# Side-chain changes in a nanobody against a bacterial inclusion body protein

The target is a bacterial inclusion body protein, or possibly one domain of it. The site is a largely hydrophobic surface of β-strands, bordered by a loop carrying a tyrosine and a methionine and by another carrying isoleucine, serine, proline and aspartate.

Target sequence: MKKVEILMVVDAAAALASRDLQSNIYLIDTNKYMGSGNEGQAELKTACKDGQLLCWRVVAISPDNEVDIVEFNGQMINDRVCIPTKQGLSGDEFWEGRVEAQGQASTQQYNATLSIDGSRLTFDPFLVISL

Starting nanobody (VHH) sequence: QVQLVETGGGLVQPGGSLRLSCAASGFTFSKYIMGWARQVPGKGLEWVSYIINDIYTLYQSSVKGRFTISRDNAKSTVYLQMNSLKPEDTAVYYCARVDLSDFFSHLGAGSAYWGQGTQVTVSS

A model of the two together, with the target as the first chain:
């Protein structure tokens, strides 16, 4: 089963100025972005299947900003549906977790906290899990 | 103000290659996502590729493996190397500065800044 690659794209300057990460972050995977045409990336939802590996990375739109993923929390974690752990080496760090929904389709909320130029901001995306 | 000028289009045979260039001015180039879109005859505008920072490149599935986007921040220029061209790639190609909120909300060409385009024709 193919890994789901999730890229968090952050307008860091706007997020810091407004202190509103939710309105200044977008989630994409390469297939949905190029193939959807009309679906909004601001939905903050990722489709996946039970048993699938998920991989999260973050990038700021400008090289003037530093962004990193700090932690994951929320329903997804509390229910142990997917528990991402930090992986990789300096310069190519990512977070990875396997979906363990025990054969149950659901929509799982989570919180992701980022460090943006040393400031912490959080936003609230979702996994949409099918079987 | 914001100006994007595409060059490098032309007539090419199937299997051939072209390199498009986009010279940008009127904004701080390195702080923006840049991309390429195309207007295929009889279809609407479709995104082809974009580059986020110098780190991530994304491609429409029909061009992945054949096209390569790159940028040179010192020259304020974005490129599209097109290899193994097919008749289906015939289109007017536009360089774009991507407004993140409009682009990811799938409003198409709404608030993005576009050049005048360069014609690519793939025909034997």
């Amino acid at each position: 089963m193919k890994k789901v690659e999730i890229l968090m794209v952050v307008d860091a300057a706007a997020a810091l100025a407004s202190r509103d990460l939710q309105s200044n972050i977008y989630l994409i995977d390469t297939n949905k972005y190029m193939g959807s045409g009309n679906e909004g990336q601001a939905e903050l939802k990722t489709a996946c299947k039970d048993g699938q590996l998920l991989c999260w990375r973050v990038v700021a739109i400008s090289p003037d900003n530093e962004v990193d993923i700090v932690e994951f929390n929320g329903q997804m974690i509390n229910d142990r549906v997917c528990i991402p752990t930090k992986q990789g080496l300096s310069g190519d760090e990512f977070w990875e977790g396997r979906v363990e929904a025990q054969g149950q389709a659901s929509t799982q909320q989570y919180n992701a906290t980022l460090s943006i130029d040393g400031s912490r901001l959080t936003f609230d995306p979702f996994l949409v899990i099918s079987l | 103000q914001v100006q994007l000028v595409e060059t490098g289009g032309g007539l090419v045979q199937p299997g051939g290659s072209l390199r498009l260039s986009c010279a940008a001015s009127g904004f701080t180039f390195s702080k923006y996502i840049m991309g390429w879109a195309r207007q295929v005859p009889g279809k609407g505008l479709e995104w082809v590729s974009y580059i986020i920072n110098d780190i991530y490149t994304l491609y429409q599935s029909s061009v992945k493996g054949r096209f390569t986007i790159s940028r040179d921040n010192a020259k304020s220029t974005v490129y599209l190397q097109m290899n193994s061209l097919k008749p289906e790639d015939t289109a007017v190609y536009y360089c774009a500065r991507v407004d993140l909120s409009d682009f990811f909300s799938h409003l198409g060409a709404g608030s993005a800044y576009w050049g005048q385009g360069t014609q690519v024709t793939v025909s034997s």

Numbering is sequential along each chain and follows no antibody scheme. All structures and outcomes here are computed predictions, untested by experiment. Each trial is compared with the parent, meaning the best design up to that point.

## Trial 1: phenylalanine 104 to glycine

Changing phenylalanine 104 to glycine in CDR3 is predicted to be strongly beneficial, and the variant becomes the parent. The phenylalanine lies against target Val9, Tyr26 and Ile28, whereas the glycine makes no lasting contact. In the binder's framework, Trp47 now meets target Met34, and Ser61 and Lys64 reach target Tyr33. Binder Lys31 loses its salt bridge to target Asp64.

The vacated surface stays covered: binder Phe103 moves from target Tyr33 to Tyr26 and Ile28, and binder Leu100 reaches target Val9. Removing the ring, or adding glycine's flexibility, probably lets CDR3 settle and the framework come closer.

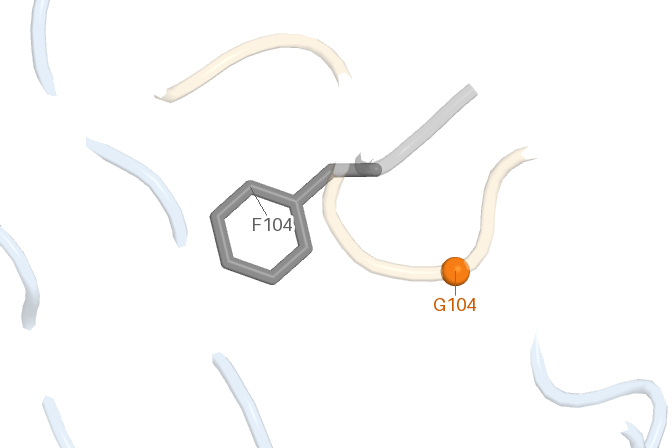
Phenylalanine 104 (gray) to glycine (orange), with the old binder laid onto the new pose and no target residue, otherwise blue, near enough to draw. These views use one predicted model apiece and draw its polar contacts as dashes; the text goes by what most predictions agree on, which may be fewer bonds.

## Trial 2: leucine 100 to isoleucine

Leucine 100 to isoleucine, also in CDR3, is predicted to be neutral, so the parent keeps leucine. Both side chains touch target Val9 and Tyr26, and isoleucine adds Val10 and Ile25. These equally sized hydrophobic residues seem to fill the space about equally well, despite the extra contacts.

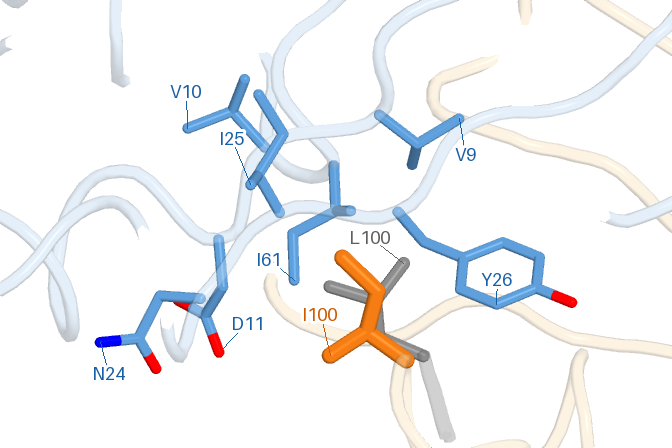
Leucine 100 to isoleucine, with target residues including Val9, Val10, Ile25 and Tyr26.

## Trial 3: asparagine 53 to leucine

In CDR2, asparagine 53 to leucine is expected to hurt badly. The asparagine rests against target Val59 and Pro63 and hydrogen-bonds to the backbone of Ala60; the variant cannot be placed reliably on the target. Leucine is similar in size but has no amide, which suggests that the hydrogen bond matters.

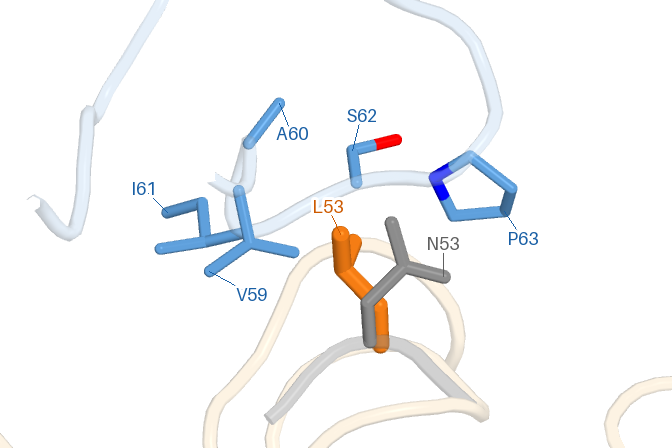
Asparagine 53 to leucine, overlaid on the parent's pose beside target Val59 through Pro63.

## Trial 4: phenylalanine 103 to asparagine

Phenylalanine 103 to asparagine in CDR3 is predicted to be strongly deleterious. The ring covers target Tyr26 and Ile28, while the asparagine touches target Gly40 in a shifted pose. Binder Ser30 leaves target Pro63, and binder Ser61 and Lys64 leave target Tyr33. A small polar side chain is probably a poor anchor on this hydrophobic patch.

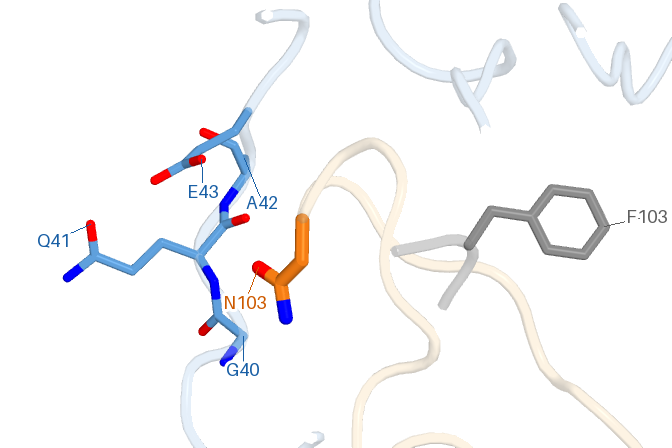
Phenylalanine 103 to asparagine, with the old binder laid onto the new pose near target Gly40 through Glu43.

## Trial 5: serine 30 to lysine

Changing serine 30 to lysine in CDR1 is expected to help, and it is carried forward alongside Gly104 in the new parent. Serine touches only target Pro63. Lysine keeps that contact and extends to target Asp64, forming a salt bridge, while binder Asn53 gains contacts with target Ile61 and Ser62. The charge pair plausibly steadies this target loop against both CDR1 and CDR2.

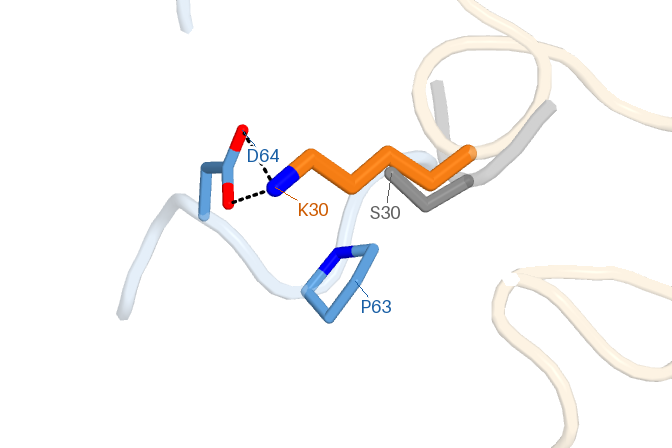
Serine 30 to lysine, with target Pro63 and Asp64.

## Trial 6: isoleucine 33 to lysine

Isoleucine 33 to lysine in CDR1 is predicted to be highly deleterious. The parent's isoleucine sits against target Ile61, and with lysine no dependable pose emerges. The likely cost is that of burying a charge in a hydrophobic contact.

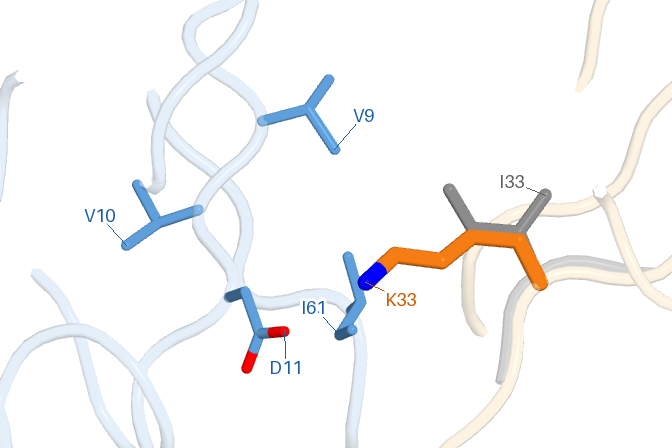
Isoleucine 33 to lysine, overlaid on the parent's pose with target Val9, Val10, Asp11 and Ile61.

## Trial 7: tyrosine 59 to methionine

The CDR2 change of tyrosine 59 to methionine is predicted to be neutral, and tyrosine stays. In the parent, this residue's backbone hydrogen-bonds to the backbone of target Met34; in the variant it has no persistent contact. Neither the ring nor that bond appears decisive by itself.

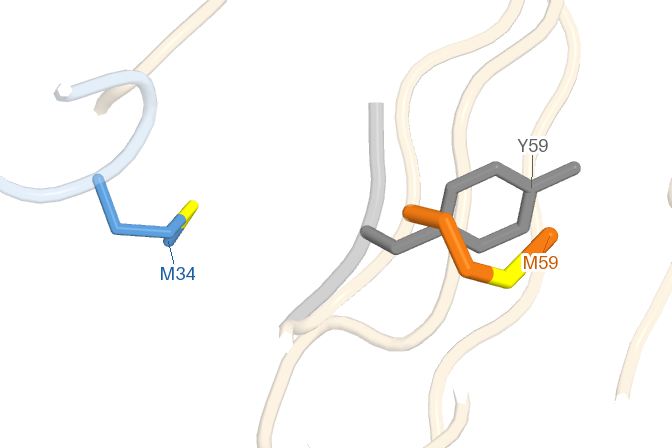
Tyrosine 59 to methionine, with target Met34.

## Trial 8: tyrosine 56 to proline

Tyrosine 56 to proline in CDR2 is expected to hurt severely. The tyrosine lies across target Leu7 and Val59, and the variant has no well-defined position on the target. Proline both removes the aromatic surface and constrains the backbone, and this trial alone cannot separate those effects.

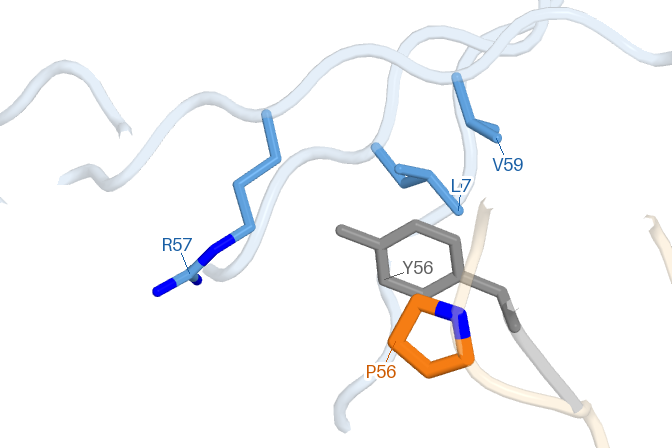
Tyrosine 56 to proline, overlaid on the parent's pose with target Leu7, Arg57 and Val59.

## Trial 9: tyrosine 56 to methionine

Changing tyrosine 56 to methionine is predicted to be strongly deleterious. Methionine could in principle cover target Leu7 and Val59 without straining the backbone, yet the binder's placement is again uncertain. Hydrophobicity alone seems insufficient, perhaps because a flexible chain cannot replace a broad, flat ring.

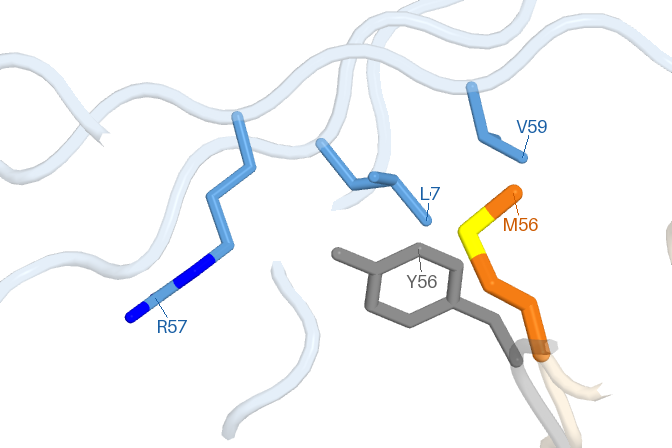
Tyrosine 56 to methionine, overlaid on the parent's pose with target Leu7, Arg57 and Val59.

## Trial 10: tyrosine 56 to alanine

Tyrosine 56 to alanine is expected to hurt greatly. Only a methyl group remains of the side chain that covers target Leu7 and Val59, and no convincing complex results. Alanine is unlikely to clash, so the missing tyrosine side chain is the simplest explanation.

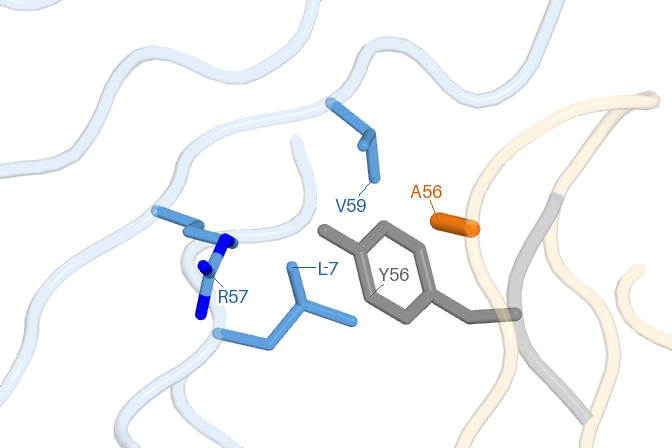
Tyrosine 56 to alanine, with target Leu7, Arg57 and Val59.

## Trial 11: isoleucine 52 to tyrosine

Elsewhere in CDR2, isoleucine 52 to tyrosine is predicted to be highly deleterious. Isoleucine fits against target Val9 and Val59, whereas the tyrosine variant finds no reliable pose. There is probably too little room here for a long aromatic side chain with a polar tip.

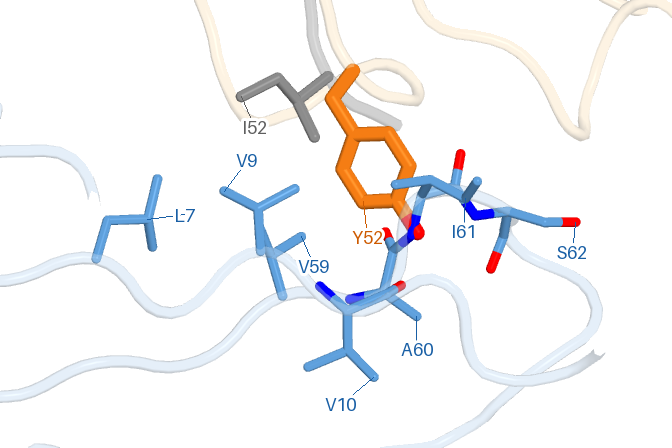
Isoleucine 52 to tyrosine, overlaid on the parent's pose with target residues including Leu7, Val9, Val59 and Ile61.

## Trial 12: leucine 58 to valine

Leucine 58 to valine in CDR2 is expected to hurt badly. Leucine reaches target Ile28, while the shorter valine touches Met34 instead. Binder Ile52 gains a contact with target Ile61, but binder Tyr59 loses its backbone hydrogen bond to target Met34, and binder Ser61 and Lys64 come away from target Tyr33. Leucine's reach may be what keeps this side of the interface aligned.

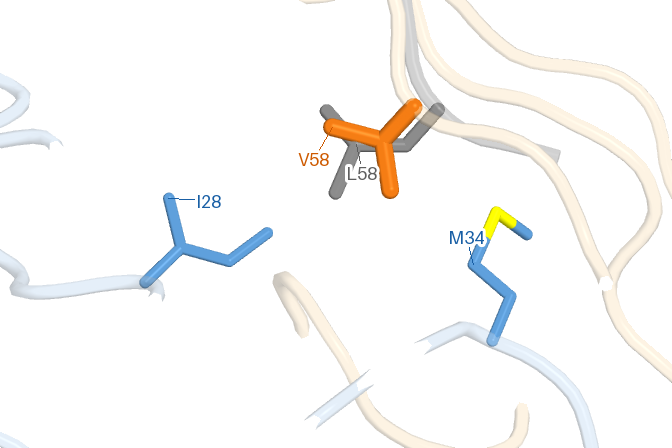
Leucine 58 to valine, with target Ile28 and Met34.

## Trial 13: tyrosine 56 to isoleucine

Changing tyrosine 56 to isoleucine is predicted to be strongly deleterious. With a branched aliphatic group replacing the ring that covers target Leu7 and Val59, the binder cannot be positioned with confidence. Together with proline, methionine and alanine, this points to a need for tyrosine's size or shape. No other aromatic residue is tried, so the role of the hydroxyl remains open.

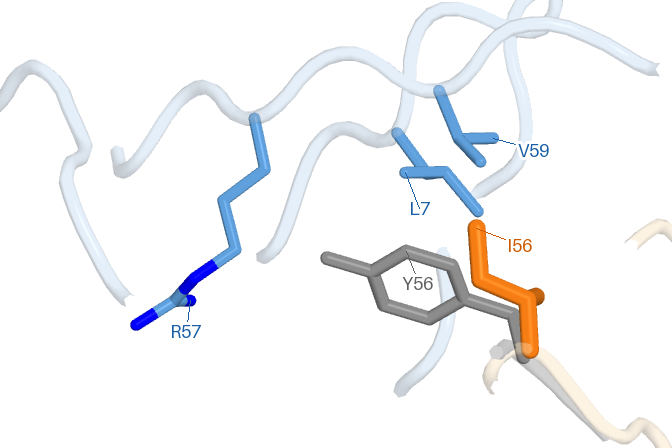
Tyrosine 56 to isoleucine, overlaid on the parent's pose with target Leu7, Arg57 and Val59.

## Trial 14: asparagine 53 to proline

Asparagine 53 to proline is expected to hurt severely. In this parent, the asparagine touches target Val59, Ile61, Ser62 and Pro63 and hydrogen-bonds to the backbone of Ala60 and Ser62. The variant yields no trustworthy pose. Like leucine, proline lacks a side chain able to make those bonds, a plausible common cause, and it may also distort CDR2.

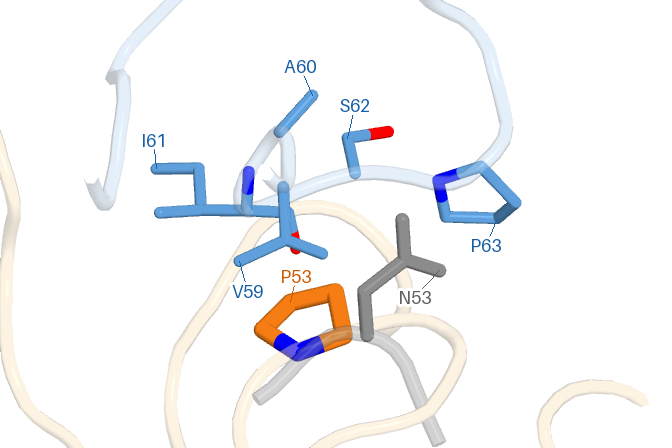
Asparagine 53 to proline, overlaid on the parent's pose beside target Val59 through Pro63.

## Trial 15: lysine 31 to tyrosine

In CDR1, lysine 31 to tyrosine is predicted to be highly deleterious. The lysine only grazes target Ile61, Ser62 and Asp64. Tyrosine hydrogen-bonds to that aspartate, but the pose moves: binder Lys30 no longer lies against target Asp64, and binder Asn53 loses its packing with target Ile61 and Ser62. Accommodating the ring seems to cost its neighbors more than the new bond returns.

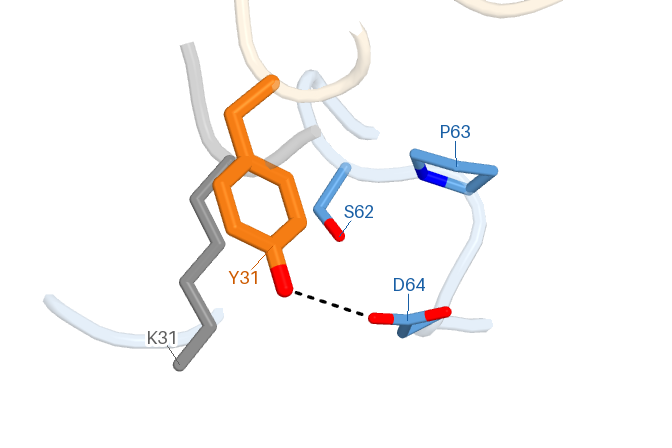
Lysine 31 to tyrosine, with target Ser62, Pro63 and Asp64.

## Trial 16: phenylalanine 103 to isoleucine

Phenylalanine 103 to isoleucine is predicted to be deleterious. Isoleucine still touches target Tyr26 and Ile28, but the backbone hydrogen bond to Tyr26 disappears. Binder Asn53 also loses its packing with target Ile61 and Ser62, and binder Lys64 leaves target Tyr33. The penalty is smaller than asparagine's against an earlier parent, suggesting that a hydrophobic side chain does part of the job and the ring does it better.

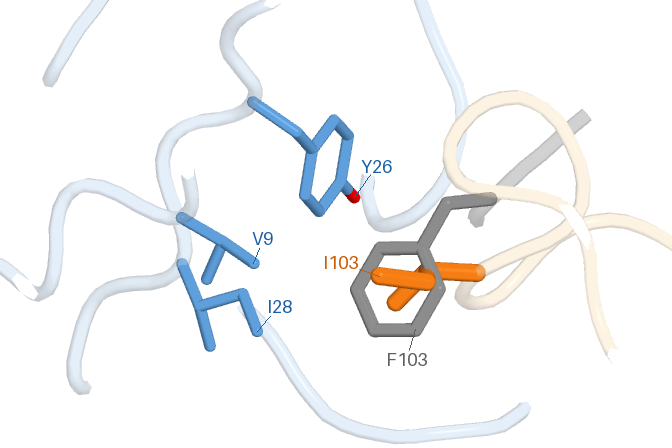
Phenylalanine 103 to isoleucine, with target Val9, Tyr26 and Ile28.

## The highest-ranked design

The best design of the series combines phenylalanine 104 to glycine with serine 30 to lysine. It is predicted to be far better than the start, although confidence in its modelled interface is only moderate.

Final sequence: QVQLVETGGGLVQPGGSLRLSCAASGFTFKKYIMGWARQVPGKGLEWVSYIINDIYTLYQSSVKGRFTISRDNAKSTVYLQMNSLKPEDTAVYYCARVDLSDFGSHLGAGSAYWGQGTQVTVSS

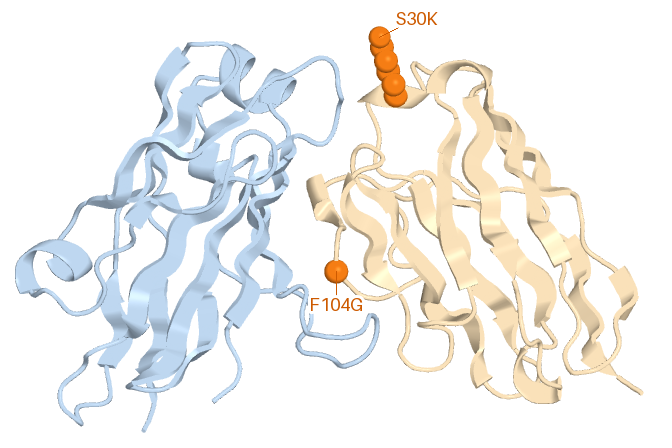
The final complex, with the target pale blue, the binder pale orange and the changed binder positions, Lys30 and Gly104, as orange spheres.

## What this target wants from a binder

The predictions favor a closely fitted CDR2 on the target's hydrophobic strands. That means a compact aliphatic Ile52 against target Val9 and Val59, the ring of binder Tyr56 over target Leu7 and Val59, and the reach of binder Leu58 to target Ile28. Binder Asn53 supplies the polar anchor, bonding to the target backbone at Ala60 and Ser62.

In CDR3, they favor an aromatic Phe103 over target Tyr26 and Ile28, followed in the binder by glycine at 104. In CDR1, they favor a hydrophobic Ile33 against target Ile61 and a positive side chain at binder position 30 to meet target Asp64. There is some latitude at binder positions 100 and 59, which accept isoleucine and methionine respectively.

In the binder, the predictions argue against bulky rings at 31, 52 and 104, lysine at 33, a shorter side chain at 58, loss of the amide at 53, and loss of the ring at 56 or 103. They also favor judging a change across the whole interface, since a residue can gain a contact while displacing its neighbors, or give up its own and let them fit better.